A tryptophan, the only one in the target chain, sits on a helix in a site rich in greasy side chains and dotted with charges. The target is a bacterial glutathione transferase, and the binder is a helical minibinder of 75 residues. Every structure and outcome here is computed, and nothing has been measured.

Target sequence: MTSTPLHLYVDAQFVSPFAMSAFVALREKALPFELSTVDLGNKAQHAPEYAAASLTSRVPTLVHDGFSLSESSAITEYLDEAFPGTPLYPQFLQQRARARQIQAWLRTDLMPIRQERSSETMFYDATSAPLSAPAQQAAEKLFTIADKLLPAGALTLFDAGASPTLILRSC

Starting binder: MKKITKKLIEKAKKVNKKFKKEDDLPPSQRNNLAEILQALALIDPDSKELVEFYKEFLKNFKNSKPFKEYIEILS

In silico complex, binder last:
């Protein structure tokens, strides 16, 4: 019997795409784990107990056998390397590198937008104040890059030139 | 901005229809697409088409029940 002290902390409202990605990773690997919620609305991520468990005081945070790890992309890479089962990342070198590149890009260039707009606002009140100039610049860059990543007739989501079947199975 | 969002949604829909099962696209890339779609929704929050597509896209994740509230809030 595999005993696993895997524990995932997520936002209590279940709206974080980063927490969702870590949760999906555990489920794709069919790993048993405990799930706890952190009430970000009440600033529970800053409570001393959570700050001791999470280096960055953020969700998601994974704890595996006393080792704690925050940042959803680090968590998904860790799970892919530490456990067998369904690959979370493409297995071919350049396709895997592209997946990592896109993860990093989304967590840097989109920050100005995410600082001004929360997921809850998006779903309860569709009307929002205009984006600031920095967020507008981030949005224009997002449009340009996303357009390149999502080719019109080719289904190479994050890679160009290879067979769609081969790319998609390896991605 | 709304025209570009619709173009990107249509492109993402074509990708999603090609890969109806979660096993056809690695979870990291499906997460990347989900994050792009959410970012578009944060930029253009009035787009009912985007919100509906995002909800349908989230159904492609294997066993997402704890995030069911996220999907049902969008319903």

Each variant is compared with the incumbent, the best design so far. Edits are always in the binder, and residues with three-letter names are the target's unless marked as the binder's.

## Variant 1

Q: What does M1I/K11L/Q29V do?

A: The predicted effect is negative. Binder Lys11 forms a salt bridge with Asp147 and hydrogen-bonds to the backbone of Asp147 and Leu150, and leucine can do neither. Position 1 loses Phe143, position 29 trades Ala99 and Phe158 for Pro90, and the pose shifts.

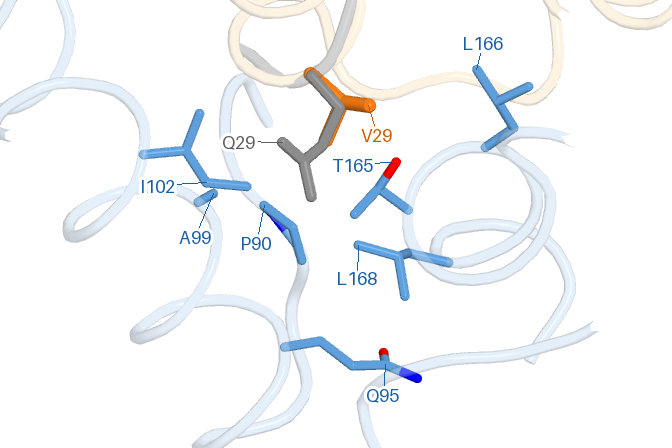
Q29V near target Pro90 and Ala99, with the old side chain gray, the new one orange and target residues blue. The close-ups each come from a single predicted structure, whose polar contacts are dashed; a bond that most other predictions lack is treated as absent in the text.

## Variant 2

Q: How does L25I/E35Y/D46V fare?

A: It is a poorer predicted binder. Tyrosine at 35 hydrogen-bonds to Ser21 but gives up glutamate's salt bridge with Arg107, plausibly a bad exchange. Loop position 25 loses Leu157, while valine at 46 meets Ser128.

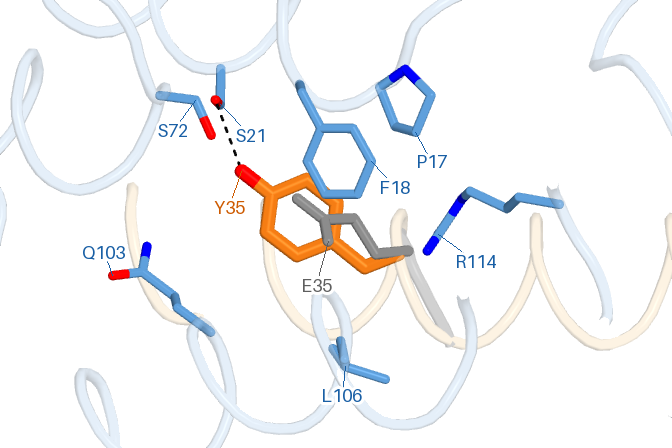
E35Y with target Pro17, Phe18, Ser21 and Leu106.

## Variant 3

Q: What follows from K18D/L42K/E69I?

A: The edits are predicted to be harmless, and the incumbent stays. Lysine at 42 keeps the backbone bond to Arg117, lies along Ile113 and Met122, and bonds to Ser119. Binder Gln38 loses its bond to Arg114, perhaps offsetting this. Positions 18 and 69 only graze the target.

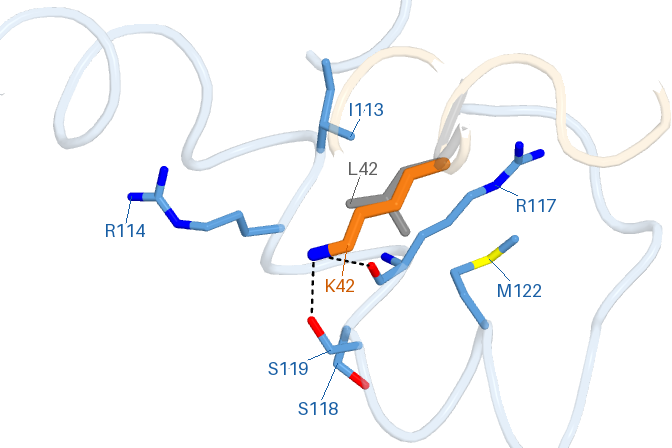
L42K with target Ile113, Arg117, Ser119 and Met122.

## Variant 4

Q: What about S28I/Q38L/D46Y?

A: Predicted binding hardly changes, so the starting design remains. Isoleucine at 28 keeps the backbone pairing with Leu88 and adds Thr76 and Gln103. Leucine at 38 forfeits hydrogen bonds to Arg114 and Ser119, so a gain and a loss may cancel. Position 46 stays peripheral.

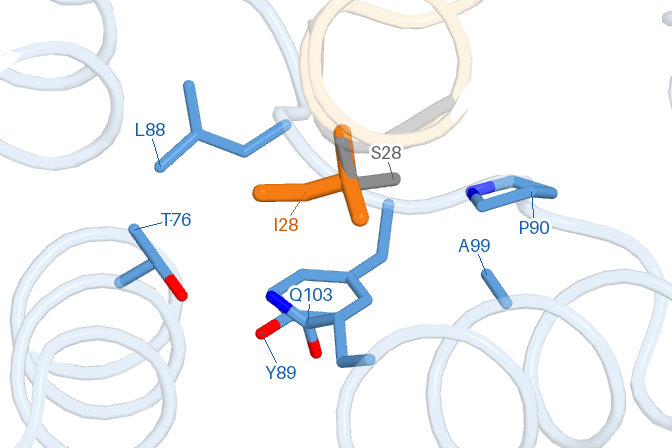
S28I with target Thr76, Leu88, Tyr89 and Gln103.

## Variant 5

Q: How does the interface respond to N31K/L33F/E69D?

A: The modelled interface deteriorates. Phenylalanine at 33 reaches Leu150 and Leu157, aspartate at 69 pairs with Arg27, and position 31 keeps Ser21. The cost may lie in the first helix, where binder Lys7 loses Asp147 and binder Met1 and Leu8 leave Phe143.

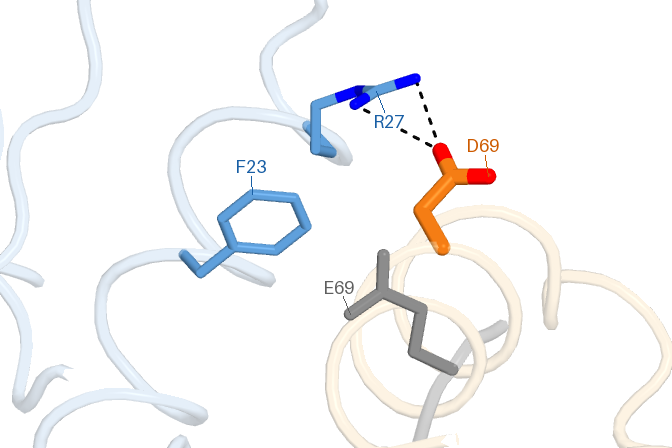
E69D with target Phe23 and Arg27, the old binder overlaid on the new pose.

## Variant 6

Q: What does Q38H/A41M/Y70W do?

A: The modelled interface improves, and this becomes the incumbent. Histidine at 38 keeps the Ser119 bond, drops Arg114 and bonds to the Val15 backbone. Tryptophan at 70 rests on Phe14 and Val15, as tyrosine did, and adds a bond to the Phe14 backbone. Methionine at 41 retains Met122. Rings that donate hydrogen bonds seem to suit this target loop, though no edit is isolated.

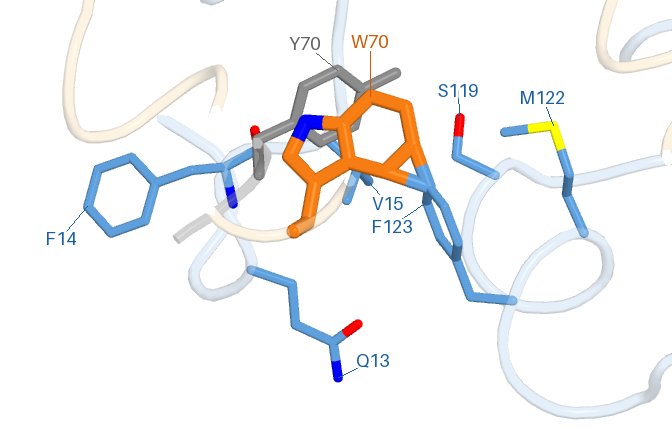
Y70W with target Gln13, Phe14 and Val15.

## Variant 7

Q: How does K11H/D24E/I71M compare?

A: It is predicted to weaken binding. Histidine at 11 still touches Leu150 and Pro151 but loses the salt bridge and backbone bonds, again suggesting that lysine's long, charged arm matters. Glutamate at 24 brings a like charge near Glu28, and position 71 stays off the target.

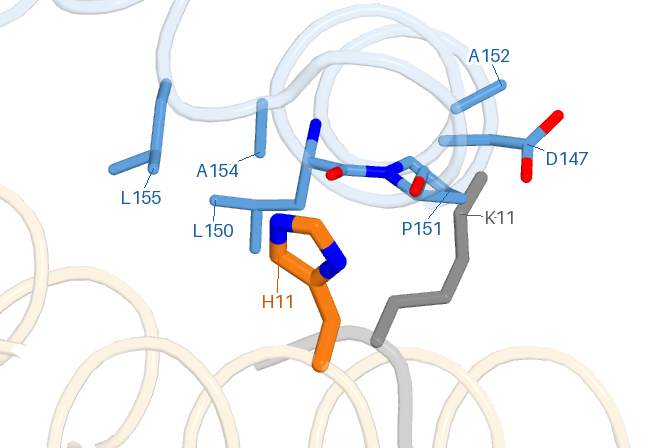
K11H with target Asp147, Leu150 and Pro151.

## Variant 8

Q: What comes of N31F/M41I/L42Y?

A: The set is predicted to be harmful. Phenylalanine at 31 spreads onto Val24, Ala25 and Thr76, position 41 moves from Met122 to Phe123, and tyrosine at 42 bonds to Ser119. Binder Glu35 loses Leu106 and binder Leu40 loses Leu142, so the added bulk may unseat the second helix.

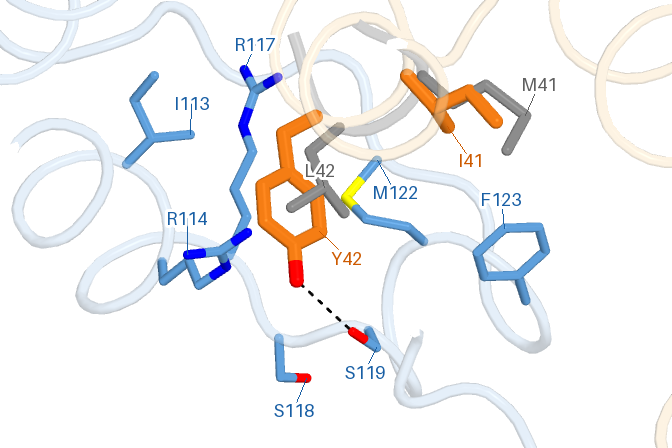
L42Y/M41I with target Ile113, Ser119, Met122 and Phe123.

## Variant 9

Q: And S28K/R30L/I43V?

A: The predicted effect is negative. Lysine at 28 bonds to Gln103 but places a positive charge near Arg107, and leucine at 30 abandons a salt bridge with Glu28. Electrostatics is a likely cause, since valine at 43 keeps isoleucine's partners.

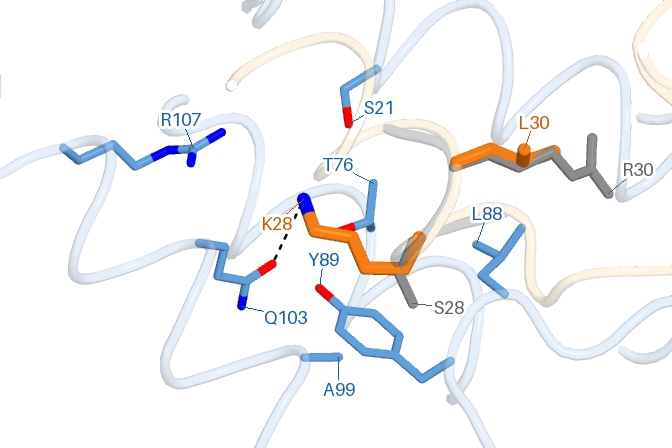
S28K/R30L with target Leu88, Gln103 and Arg107.

## Variant 10

Q: What does Q29K/N31L/P66D change?

A: The predicted effect is neutral, and the incumbent holds. Lysine at 29 swaps Ala99 and Phe158 for a salt bridge with Asp159, aspartate at 66 pairs with Arg27, and leucine at 31 adds Val24. Against that, binder Trp70 loses its bond to Phe14.

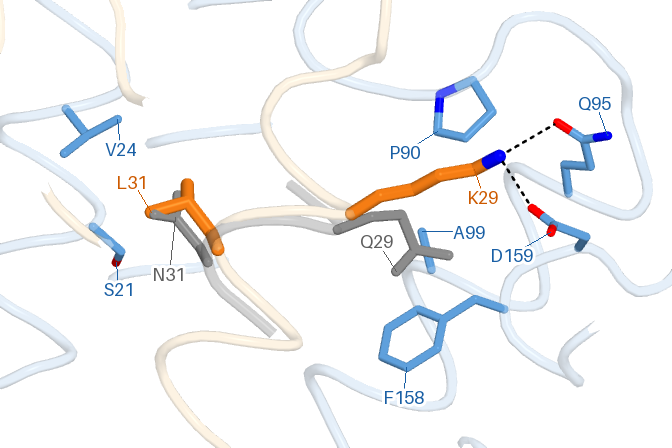
Q29K/N31L with target Ser21, Val24 and Asp159.

## Variant 11

Q: How does N32F/I36V/M41L fare?

A: It is a much poorer predicted binder. Phenylalanine at 32 reaches Leu149 but loses asparagine's bond to the Ala99 backbone. The smaller valine at 36 leaves Trp105 and only brushes Leu106, and position 41 again trades Met122 for Phe123. The middle of the second helix probably fits less snugly.

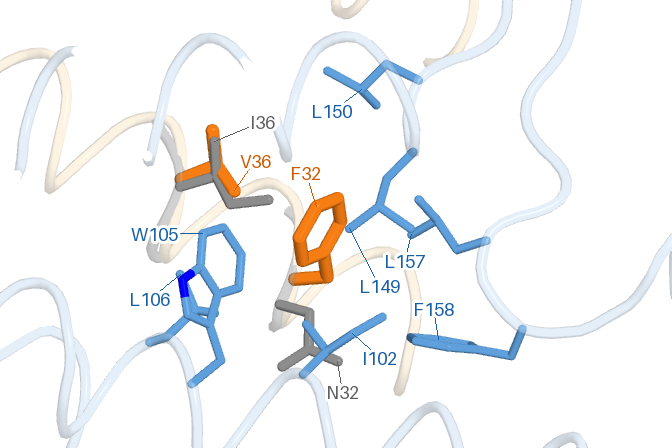
N32F/I36V with target Ile102, Trp105, Leu106 and Leu149.

## Variant 12

Q: What follows from A34N/E35A/I43R?

A: These edits are predicted to weaken binding. Alanine at 35 loses Phe18 and the Arg107 salt bridge, which tyrosine also lacked. Arginine at 43 loses Ile113 and brings a charge to a greasy patch. Position 34 remains marginal.

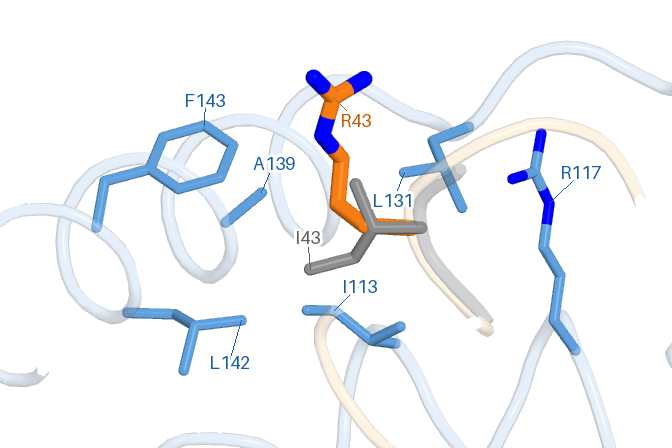
I43R with target Ile113, Arg117, Ala139 and Phe143.

## Variant 13

Q: What does E22S/K62R/I71Y do?

A: The modelled interface deteriorates sharply. Positions 22 and 62 have no lasting target contact before or after, and tyrosine at 71 gains Met20. Binder Asn32, Glu35 and His38 lose Leu106, Phe18 and the Val15 bond, respectively, but the contacts do not explain so large a drop.

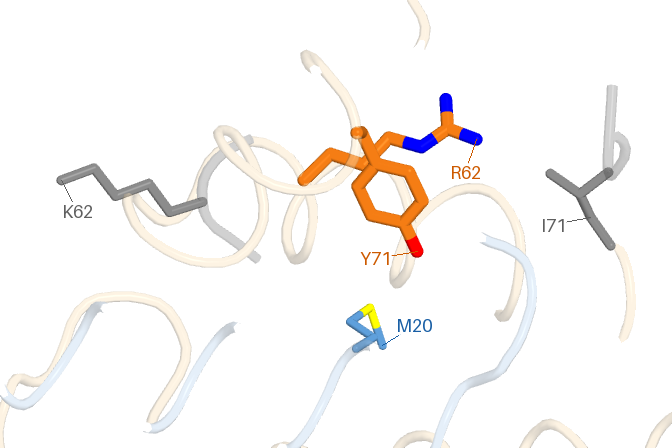
I71Y/K62R with target Met20, the old binder overlaid on the new pose.

## Variant 14

Q: What about D24N/Q29I/N32I?

A: The set is predicted to be harmless but does not displace the incumbent. Isoleucine at 32 replaces the Ala99 hydrogen bond with contact to Ala99 and Gln103, so that bond looks dispensable. Position 29 trades Ala99 for Pro90, and position 24 meets Leu168.

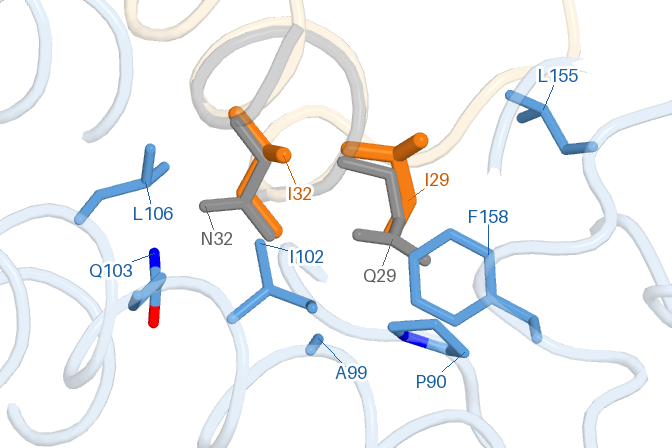
N32I/Q29I with target Pro90, Ala99, Ile102 and Gln103.

## Variant 15

Q: How does K7R/K18E/L58I compare?

A: It is a poorer predicted binder. Position 7 keeps its Asp147 salt bridge, and position 58 keeps Met20. The charge reversal at 18 is the likeliest cause: in this incumbent, lysine pairs with Asp159, whereas glutamate merely touches Ala154. Aspartate at 18 was tolerated in variant 3, when there was no such pair to lose.

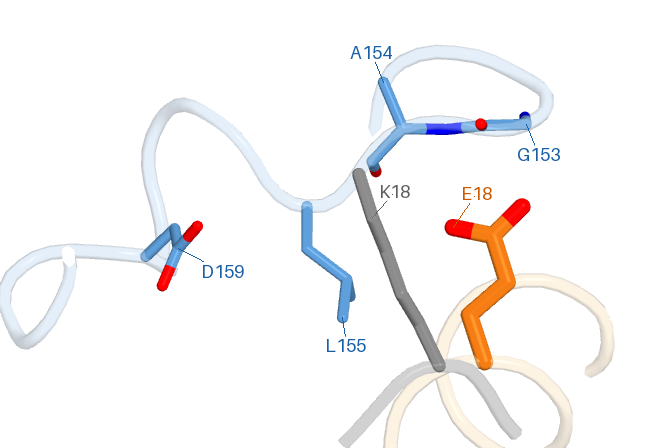
K18E with target Ala154 and Asp159.

## Variant 16

Q: What comes of S28V/I73A/L74Y?

A: The predicted effect is positive, giving a new incumbent. Valine at 28 keeps the Leu88 backbone pairing and adds Thr76 and Gln103. Tyrosine at 74 leaves Phe123 to rest on Val15 and bond to its backbone, while alanine at 73 only skims the target. Isoleucine made the same contacts at 28 in a neutral variant, so valine cannot take sole credit.

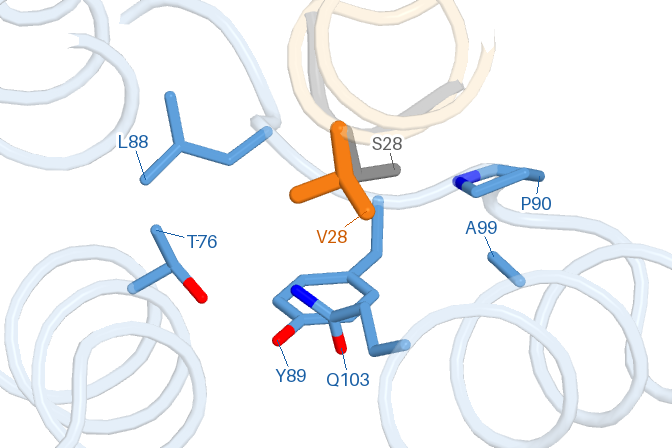
S28V with target Thr76, Leu88, Tyr89 and Gln103.

## Variant 17

Q: What does P27L/K62M/P66D do?

A: The modelled interface is about as good as before, and the incumbent stands. Leucine at 27 adds Val24, Ala25 and a backbone bond to Leu88. Methionine at 62 reaches Val24 and Arg27, and aspartate at 66 again pairs with Arg27. Losses may offset these gains, as binder Gln29 leaves Ala99 and binder Glu35 leaves Pro17.

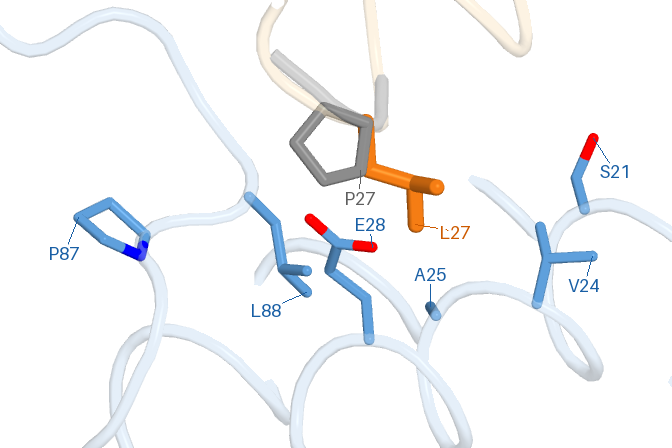
P27L with target Val24, Ala25, Glu28 and Leu88.

## What this target wants

The best design is variant 16, which carries S28V/Q38H/A41M/Y70W/I73A/L74Y and is a far better predicted binder than the start.

Final binder: MKKITKKLIEKAKKVNKKFKKEDDLPPVQRNNLAEILHALMLIDPDSKELVEFYKEFLKNFKNSKPFKEWIEAYS

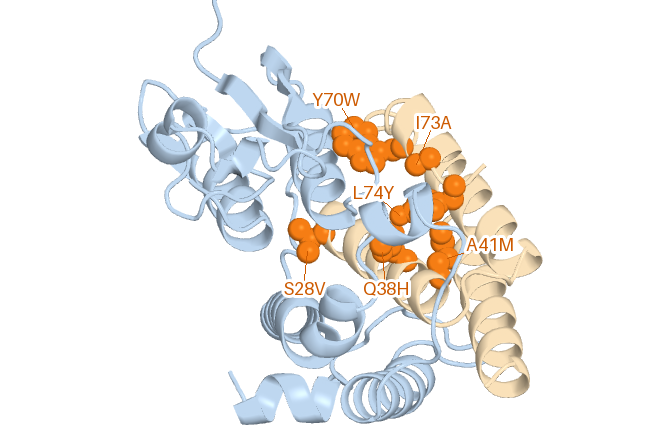
The final complex, with the target pale blue, the binder pale orange and side chains that differ from the start as orange spheres.

Because the edits came in groups, each preference is an inference. The predictions favor a second helix with hydrophobic anchors: binder Val28 by Leu88 and Tyr89, binder Ile36 against Trp105 and Leu106, and binder Leu40 and Ile43 on Phe143. Around these they favor matched charges, with binder Lys7 and Lys11 facing Asp147, binder Arg30 facing Glu28 and binder Glu35 facing Arg107.

Along the target loop from Phe14 to Ser16, they favor rings that can hydrogen-bond to backbone: histidine at binder position 38, tryptophan at 70 and tyrosine at 74. In the final model, binder Trp70 bonds to the Ser16 backbone and nestles among Val10, Phe14, Ala19, Met20 and Phe23.

The predictions disfavor removing the charge at binder position 11 or 35, reversing it at 18 once it pairs with Asp159, and placing a positive charge at 28 or 43. Shrinking 36, putting branched side chains at 41 and adding aromatic bulk at 31, 32, 42 or 71 also appear only in poorer variants.